# Editing a nanobody against a bacterial four helix bundle protein

Target, a bacterial four helix bundle protein (possibly one domain of it): MPVYKNFEDLPVWKISKDLAVEIYQVTKGEKFRKDYALVDQIRRAAISVSSNIAEGFERGSKKEFIQFLYIAKGSLGEVRSQLQVCFELGYINKEKLNTLLSQAYDLSNQLGAFISSIKKRIKI

Starting nanobody, numbered sequentially: QVQLQESGGGLVQPGGSLRLSCAASGDISKFEIMGWYRQSPGKQRELVATIVNGGGAGHVYSVKGRFTISRENAKNAWYLQMNSLKPEDTGVYYCHALSDGSGDSWGQGTQVTVSS

Here is the predicted structure of the unmutated complex.
Amino acid sequence: MPVYKNFEDLPVWKISKDLAVEIYQVTKGEKFRKDYALVDQIRRAAISVSSNIAEGFERGSKKEFIQFLYIAKGSLGEVRSQLQVCFELGYINKEKLNTLLSQAYDLSNQLGAFISSIKKRIKI
Amino acid sequence: QVQLQESGGGLVQPGGSLRLSCAASGDISKFEIMGWYRQSPGKQRELVATIVNGGGAGHVYSVKGRFTISRENAKNAWYLQMNSLKPEDTGVYYCHALSDGSGDSWGQGTQVTVSS
């Protein structure tokens, strides 16, 4: 059982919220101005990562938490895919892409380990 | 109860480097989460970097590429390598650990000052 009292105390939530804020800041850039559909999709996917972590935590059962953590991981995959598209369209440079992808890959690995830890406790 | 002690803080010029160390009284191979937080004057304590056991390191965007968290299980310690330091990195840095049996543990903090 996690000993955290609030989802805000979870590092995976903190990093996911940080990533979502950065996606909003990046997509305010001039090169994104006319691509409303891509901006909307990547922002929703980014928010969904942190939102699903928070919702899973609040549901109170470990099985539901795992389900929502997997949904969060899936939304993170959407963000990673959409960042590649942003780069190929010239909306972000390679340095920005690499920084955001590295953060997203690290978060994905941490979510996977967190899920595995919770699964281990349920089977015991 | 796990006890944590930070070291390596100090005064440094912008662009400089520091390496923070966190020494633990227990076996860190059993910790679920290890991390570094910082608190700037007048602000809340914020996450800087974390290791999730089995899942590796994670860093907040503002330090990604400049700071690196790492651990050394044999020494029961983890570290924060801070490169390309900026004035906004100034604050008290705390190490943090979560173990399944003991709950949260925090160090007492080490001051990092990046002076222009």
């Amino acid at each position: 059982m996690p000993v955290y009292k609030n989802f805000e105390d979870l590092p995976v939530w903190k990093i996911s919220k940080d990533l979502a804020v950065e996606i909003y800041q990046v997509t305010k850039g001039e090169k994104f101005r006319k691509d409303y559909a891509l901006v909307d999709q990547i922002r929703r996917a980014a928010i969904s990562v942190s939102s699903n972590i928070a919702e899973g935590f609040e549901r109170g059962s470990k099985k539901e938490f795992i389900q929502f953590l997997y949904i969060a991981k899936g939304s993170l995959g959407e963000v990673r895919s959409q960042l590649q598209v942003c780069f190929e369209l010239g909306y972000i440079n390679k340095e920005k892409l690499n920084t955001l992808l590295s953060q997203a890959y690290d978060l994905s690995n941490q979510l996977g380990a967190f899920i595995s830890s919770i699964k281990k406790r349920i089977k015991i | 109860q796990v006890q944590l002690q930070e070291s390596g803080g100090g005064l440094v010029q912008p662009g400089g480097s520091l390496r923070l160390s966190c020494a633990a009284s227990g076996d860190i191979s059993k910790f679920e989460i290890m991390g570094w937080y910082r608190q700037s004057p007048g602000k809340q304590r914020e996450l800087v970097a974390t290791i999730v056991n089995g899942g590796g390191a994670g860093h907040v965007y503002s330090v990604k590429g400049r700071f690196t968290i790492s651990r050394e299980n044999a020494k029961n310690a983890w570290y924060l390598q801070m490169n390309s330091l900026k004035p906004e990195d100034t604050g008290v840095y705390y190490c943090h650990a979560l173990s399944d049996g003991s709950g949260d543990s925090w160090g007492q903090g080490t001051q990092v000052t990046v002076s222009s």

None of these binders has been made or tested, and all structures and binding effects are predictions.

## The CDR1 and CDR2 loops

Trial 1: What does G56Q do in CDR2?

Prediction: It ranks worse than the starting design, which remains the reference, the best design so far. Binder Gly56 makes a backbone hydrogen bond with target Gln110. The glutamine variant cannot be placed reliably on the target, so the fate of that bond is unknown.

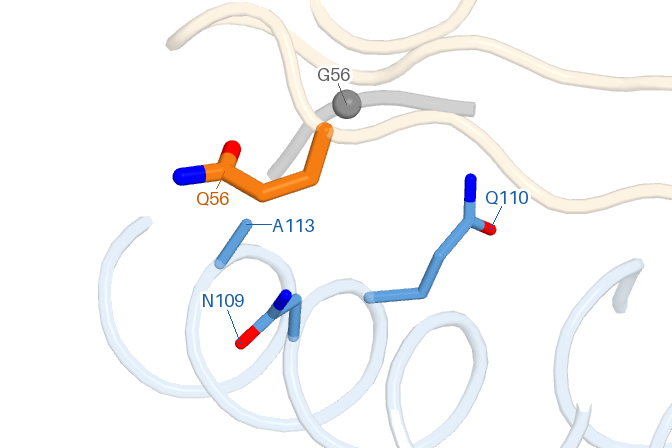
G56Q beside target Asn109, Gln110 and Ala113, with the old side chain gray, the new one orange and target residues blue. Here and below, any dashes link polar atoms that lie close in one sampled model; only those that persist from model to model count as bonds in the text.

Trial 2: How does G55A+L98W fare across CDR2 and CDR3?

Prediction: The pair is predicted to weaken binding. Binder Gly55 skims the target helix around Gln110, while binder Leu98 rests against target Val3 and Tyr4. Both edits add bulk, but the variant's binding mode is uncertain and neither can be singled out.

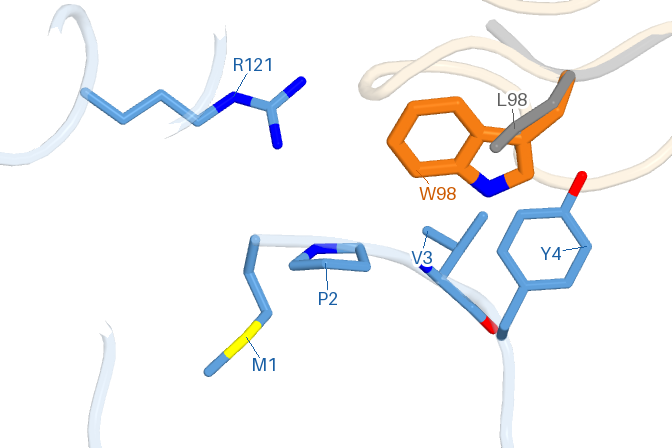
L98W, overlaid on the reference pose, near target Val3, Tyr4 and Arg121.

Trial 3: What happens with I33G in CDR1?

Prediction: It comes out behind. Binder Ile33 lies against target Tyr4 and Pro11, and glycine removes its hydrophobic side chain. No dependable pose emerges, so lost packing is only a plausible explanation.

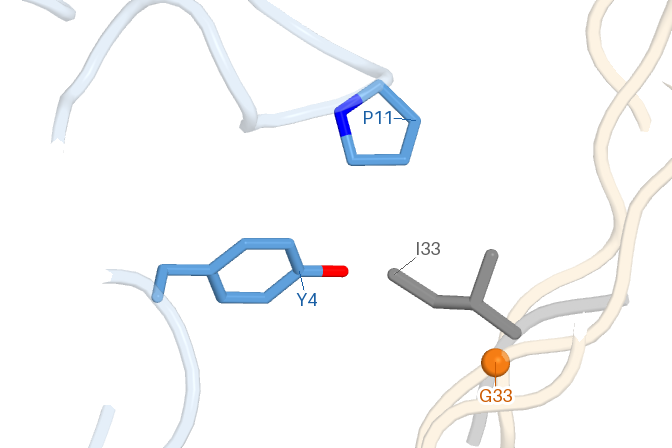
I33G beside target Tyr4 and Pro11.

Trial 4: What about I33Y+G55V?

Prediction: This ranks worse. The binder gains an aromatic ring where it faced target Tyr4 and Pro11, and trades a flexible CDR2 glycine for a branched residue. The modelled complex is too uncertain to show which matters.

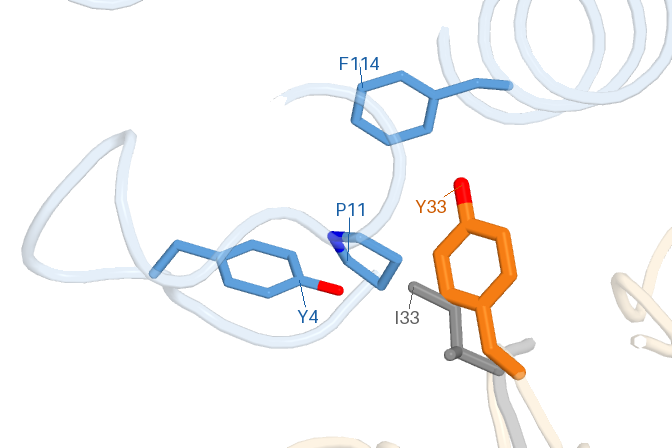
I33Y near target Tyr4, Pro11 and Phe114.

## CDR3 and the two ends of the target chain

Trial 5: How does D100W affect the design?

Prediction: It ranks far better and becomes the reference. Binder Asp100 forms a salt bridge with target Arg121. Trp100 instead nestles against target Val3, Tyr4, Phe114 and Arg121, and hydrogen-bonds to Ser117.

Binder Glu32 also loses its salt bridge to target Arg121. A broad ring spanning the target's N-terminal loop and C-terminal helix apparently outweighs both lost charge pairs, probably by burying nonpolar surface while still offering a hydrogen bond donor.

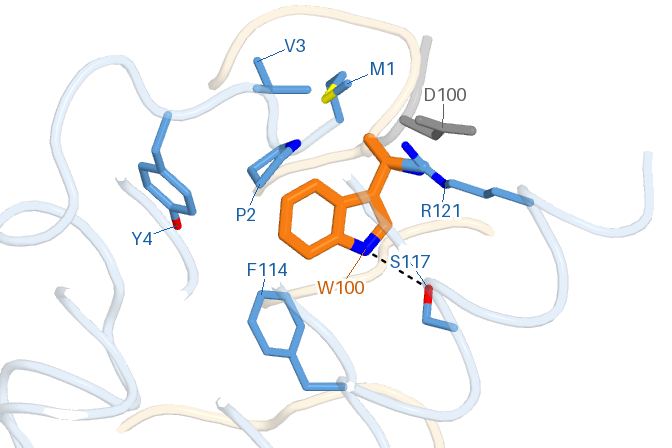
D100W among target Val3, Tyr4, Phe114, Ser117 and Arg121.

Trial 6: What follows from H96M+W100V in CDR3?

Prediction: Binding is predicted to weaken greatly. Binder His96 has no consistent target contact, whereas Trp100 reaches from target Val3 to Phe114. Valine is probably too small to span that surface, though the pose is unreliable and Met96 may contribute.

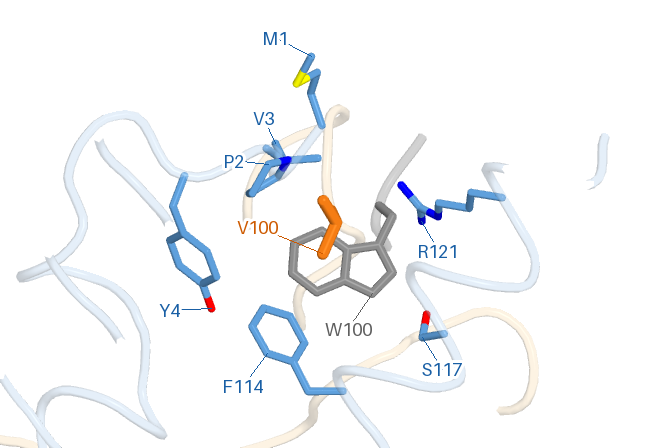
W100V, overlaid on the reference pose, near target Tyr4, Phe114 and Arg121.

## CDR2 and the helix around target Gln110

Trial 7: Where does G58V+S99V rank?

Prediction: It falls far behind the reference. Binder Gly58 in CDR2 only grazes target Ile15, Asp106 and Gln110, and binder Ser99 in CDR3 brushes target Val3. Branched valines might crowd or distort either loop, but there is no trustworthy pose to check.

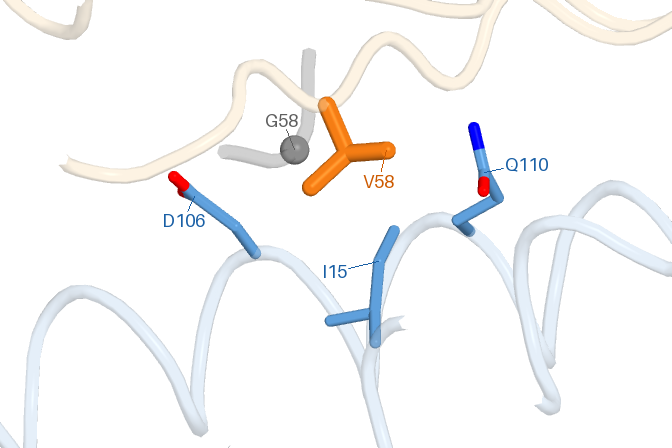
G58V beside target Ile15, Asp106 and Gln110.

Trial 8: What is the effect of G58L+G101Y?

Prediction: The pair is predicted to impair binding. Both glycines make only marginal contact, while Leu58 meets target Ile15, Asp106, Leu107 and Gln110, and Tyr101 in CDR3 leans on target Arg121.

However, binder framework residue Tyr61 loses its hydrogen bonds to target Asp18 and Glu22. The added bulk may shift the nanobody, gaining contact in one place at the expense of another.

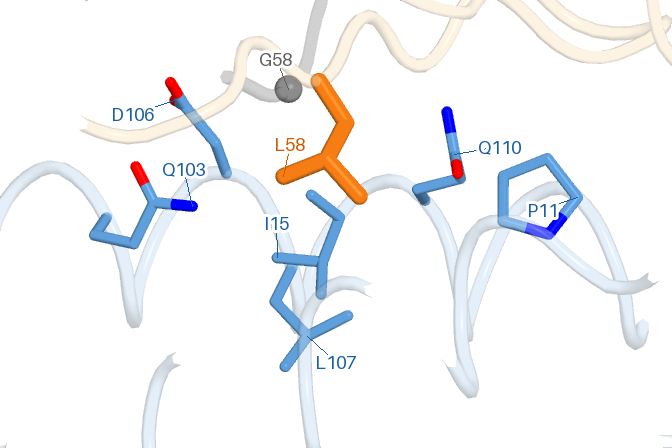
G58L among target Ile15, Asp106, Leu107 and Gln110.

Trial 9: How does G56Q fare with binder Trp100 in place?

Prediction: It ranks worse here too. Gln56 keeps glycine's backbone hydrogen bond to target Gln110 and adds packing against Asn109, Gln110 and Ala113 on that helix. These contacts do not explain the decline.

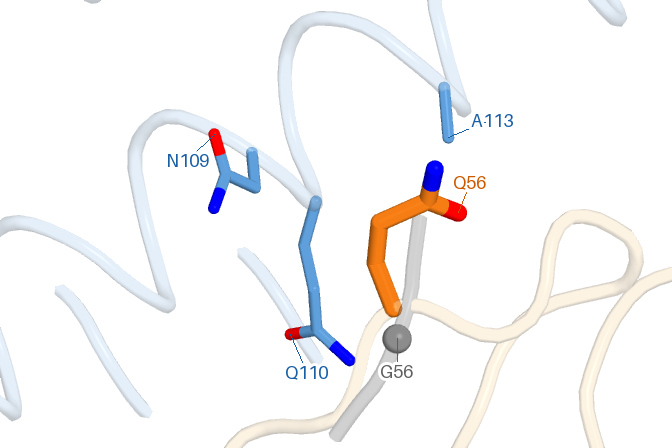
G56Q beside target Asn109, Gln110 and Ala113.

Trial 10: What does V52M+G56Q do?

Prediction: The pair is predicted to strengthen binding, and both edits enter the reference. Binder Val52 touches target Gln110 and Ala113; the longer, flexible Met52 also reaches target Phe114, a good nonpolar partner for methionine. Binder Gln56 makes the same contacts as in trial 9, and binder Thr50 gains a hydrogen bond to target Gln110.

Since G56Q alone ranks worse, Met52 appears to make the difference, although whether it needs Gln56 is untested.

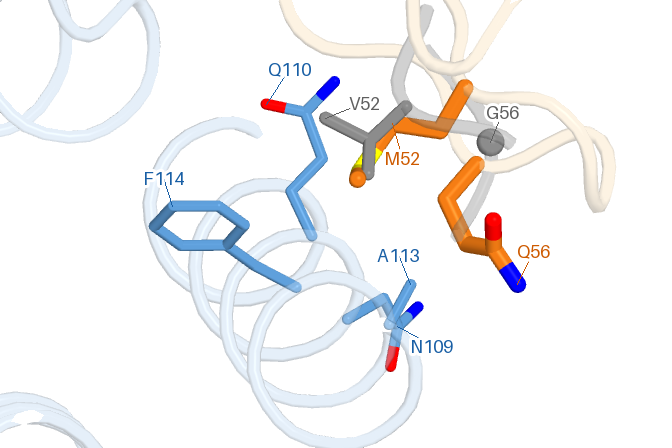
V52M+G56Q beside target Asn109, Gln110, Ala113 and Phe114.

## CDR3 and CDR1 around target Tyr4 and Arg121

Trial 11: How does L98A+G101E change things in CDR3?

Prediction: It comes out ahead and becomes the reference. Ala98 gives up most of leucine's contact with target Val3 and Tyr4, while binder Asp104 now meets that valine. Binder Gly101 has no steady partner, but the negatively charged Glu101 lies along target Arg121 and forms a salt bridge. That pairing is a plausible source of the gain, though neither edit is tried alone.

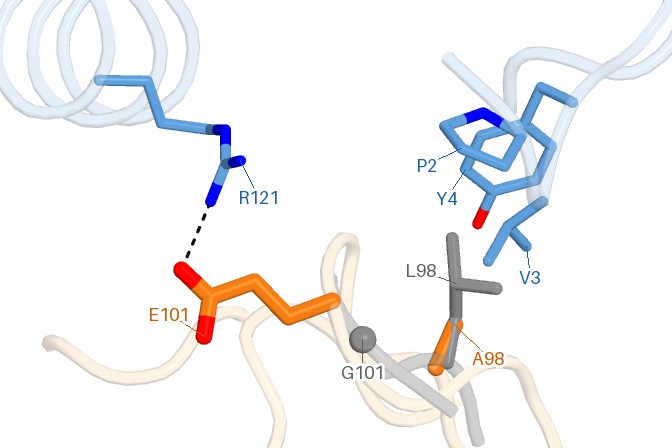
L98A+G101E near target Val3, Tyr4 and Arg121.

Trial 12: What does I33W do in CDR1?

Prediction: It ranks about the same, so the reference keeps Ile33. That isoleucine now packs only against target Pro11, while tryptophan also reaches target Tyr4, Val12 and Phe114. Binder Tyr61 loses its hydrogen bond to target Glu22, which may offset the extra packing.

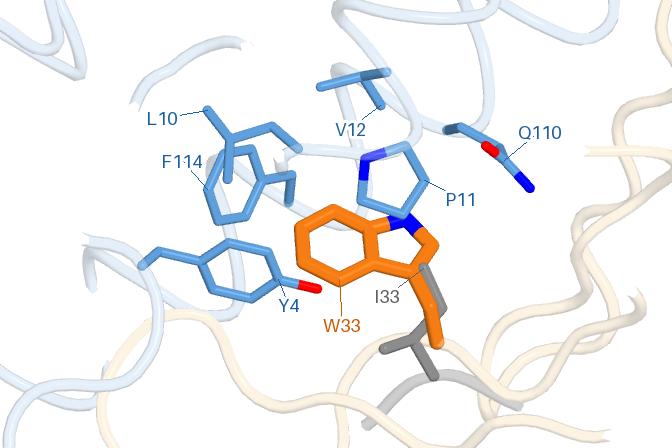
I33W among target Tyr4, Pro11, Val12 and Phe114.

Trial 13: How does I33Y+M52V compare?

Prediction: It ranks worse. Binder Tyr33 adds contact with target Tyr4 and Phe114, but Val52 loses methionine's reach to Phe114 and hardly meets target Gln110 and Ala113. Binder Thr50 and Gln56 also lose some contacts with that helix. A looser CDR2 would fit trial 10, although Tyr33 may share the blame.

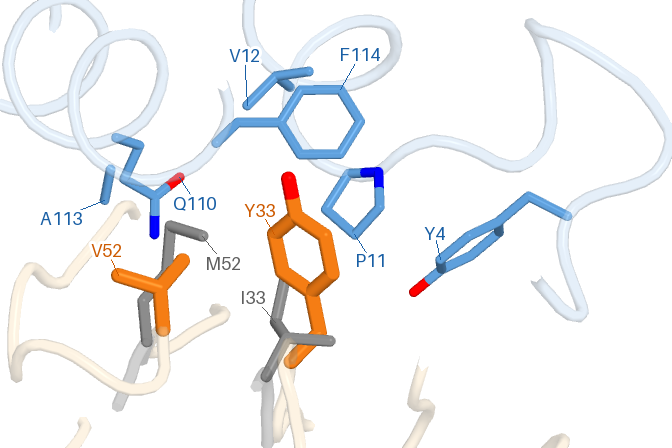
I33Y+M52V near target Tyr4, Pro11, Gln110, Ala113 and Phe114.

Trial 14: What comes of A98Y+W100I?

Prediction: It is predicted to impair binding severely. Binder Tyr98 engages target Val3 more closely than alanine does and hydrogen-bonds to its backbone. Ile100, however, rests on target Arg121, whereas tryptophan meets target Phe114. Losing the large ring is a likely cost, as in trial 6, though both trials include a second edit.

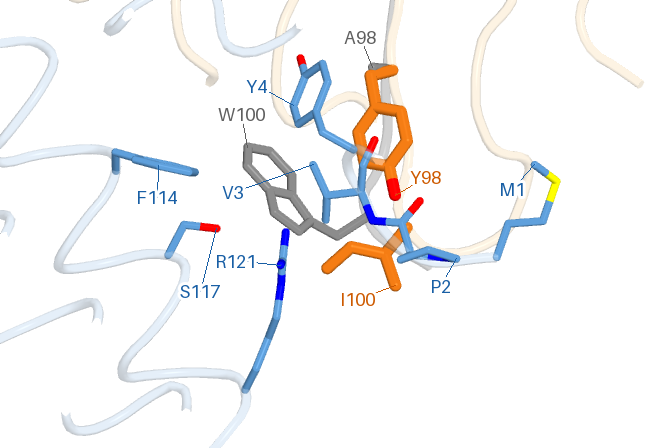
A98Y+W100I near target Val3, Tyr4, Phe114 and Arg121.

Trial 15: What is the effect of E32T in CDR1?

Prediction: The ranking is essentially unchanged, and the edit is not kept. Binder Glu32 now only brushes target Ser117, while Thr32 contacts target Met1. Binder Trp100 trades target Phe114 for Ile118 and Arg121, suggesting that its ring has more than one acceptable resting place.

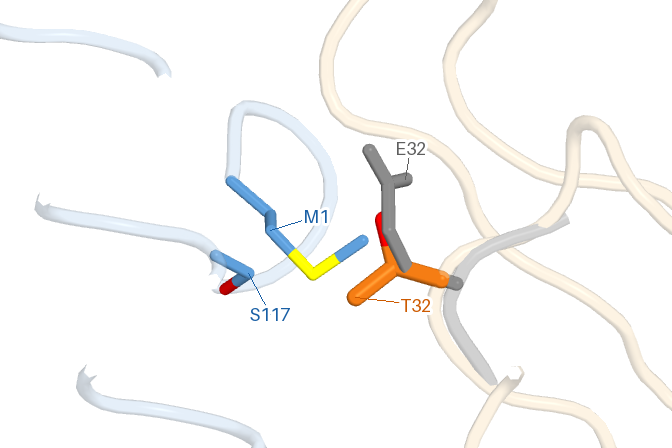
E32T near target Met1 and Ser117.

Trial 16: How does G58E+E101R fare?

Prediction: It ranks far worse, with no reliable pose. Binder Arg101 replaces the salt-bridging glutamate with a charge that could repel target Arg121. Binder Glu58 adds bulk and negative charge where glycine skims target Ile15 and Gln110. Either edit could be responsible.

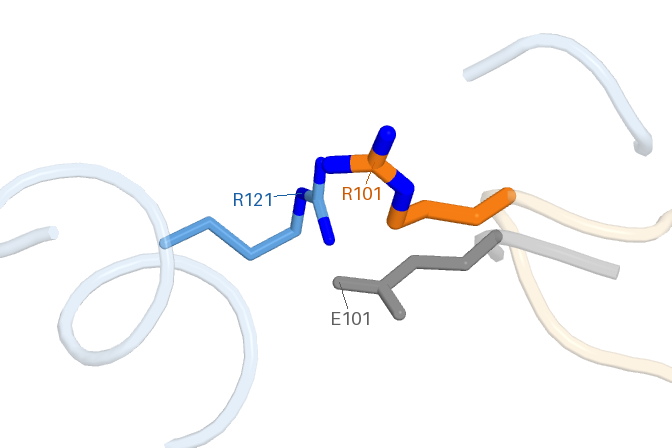
E101R, overlaid on the reference pose, beside target Arg121.

## The whole interface

The best design comes from trial 11. It carries V52M+G56Q+L98A+D100W+G101E, ranks far better than the start and has a confidently predicted interface.

Final sequence: QVQLQESGGGLVQPGGSLRLSCAASGDISKFEIMGWYRQSPGKQRELVATIMNGGQAGHVYSVKGRFTISRENAKNAWYLQMNSLKPEDTGVYYCHAASWESGDSWGQGTQVTVSS

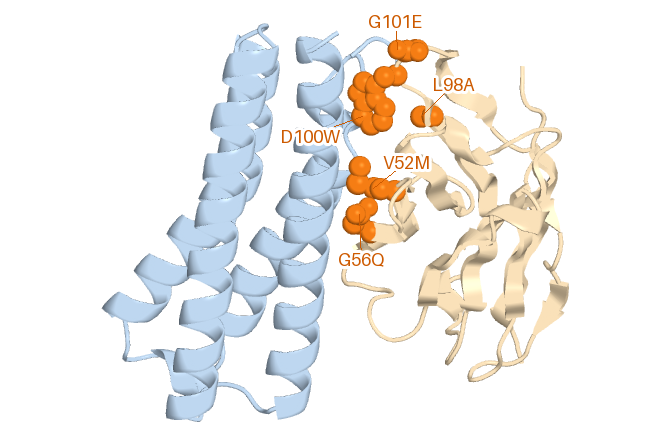
The final complex, with the target pale blue, the binder pale orange and side chains that differ from the start as orange spheres.

The predictions most clearly favor tryptophan at binder position 100, near target Phe114. They also favor a long nonpolar methionine at 52, introduced with Gln56, and an acidic glutamate at 101 facing target Arg121, introduced with a small Ala98.

Retained residues carry the rest of the modelled interface. Hydrophobic binder Ile33 and Leu47 cover target Pro11, while binder Thr50 and His59 hydrogen-bond to target Gln110 and Gln103, respectively. In the framework, Tyr61 hydrogen-bonds to target Asp18, Glu22 and Lys96, and binder Lys64 pairs its positive charge with target Asp106.

The predictions disfavor glycine at binder position 33 and Gln56 without Met52. Judging from paired edits only, they also argue against enlarging binder Gly55 or Gly58, swapping Trp100 for a smaller aliphatic residue, or reversing the charge at 101.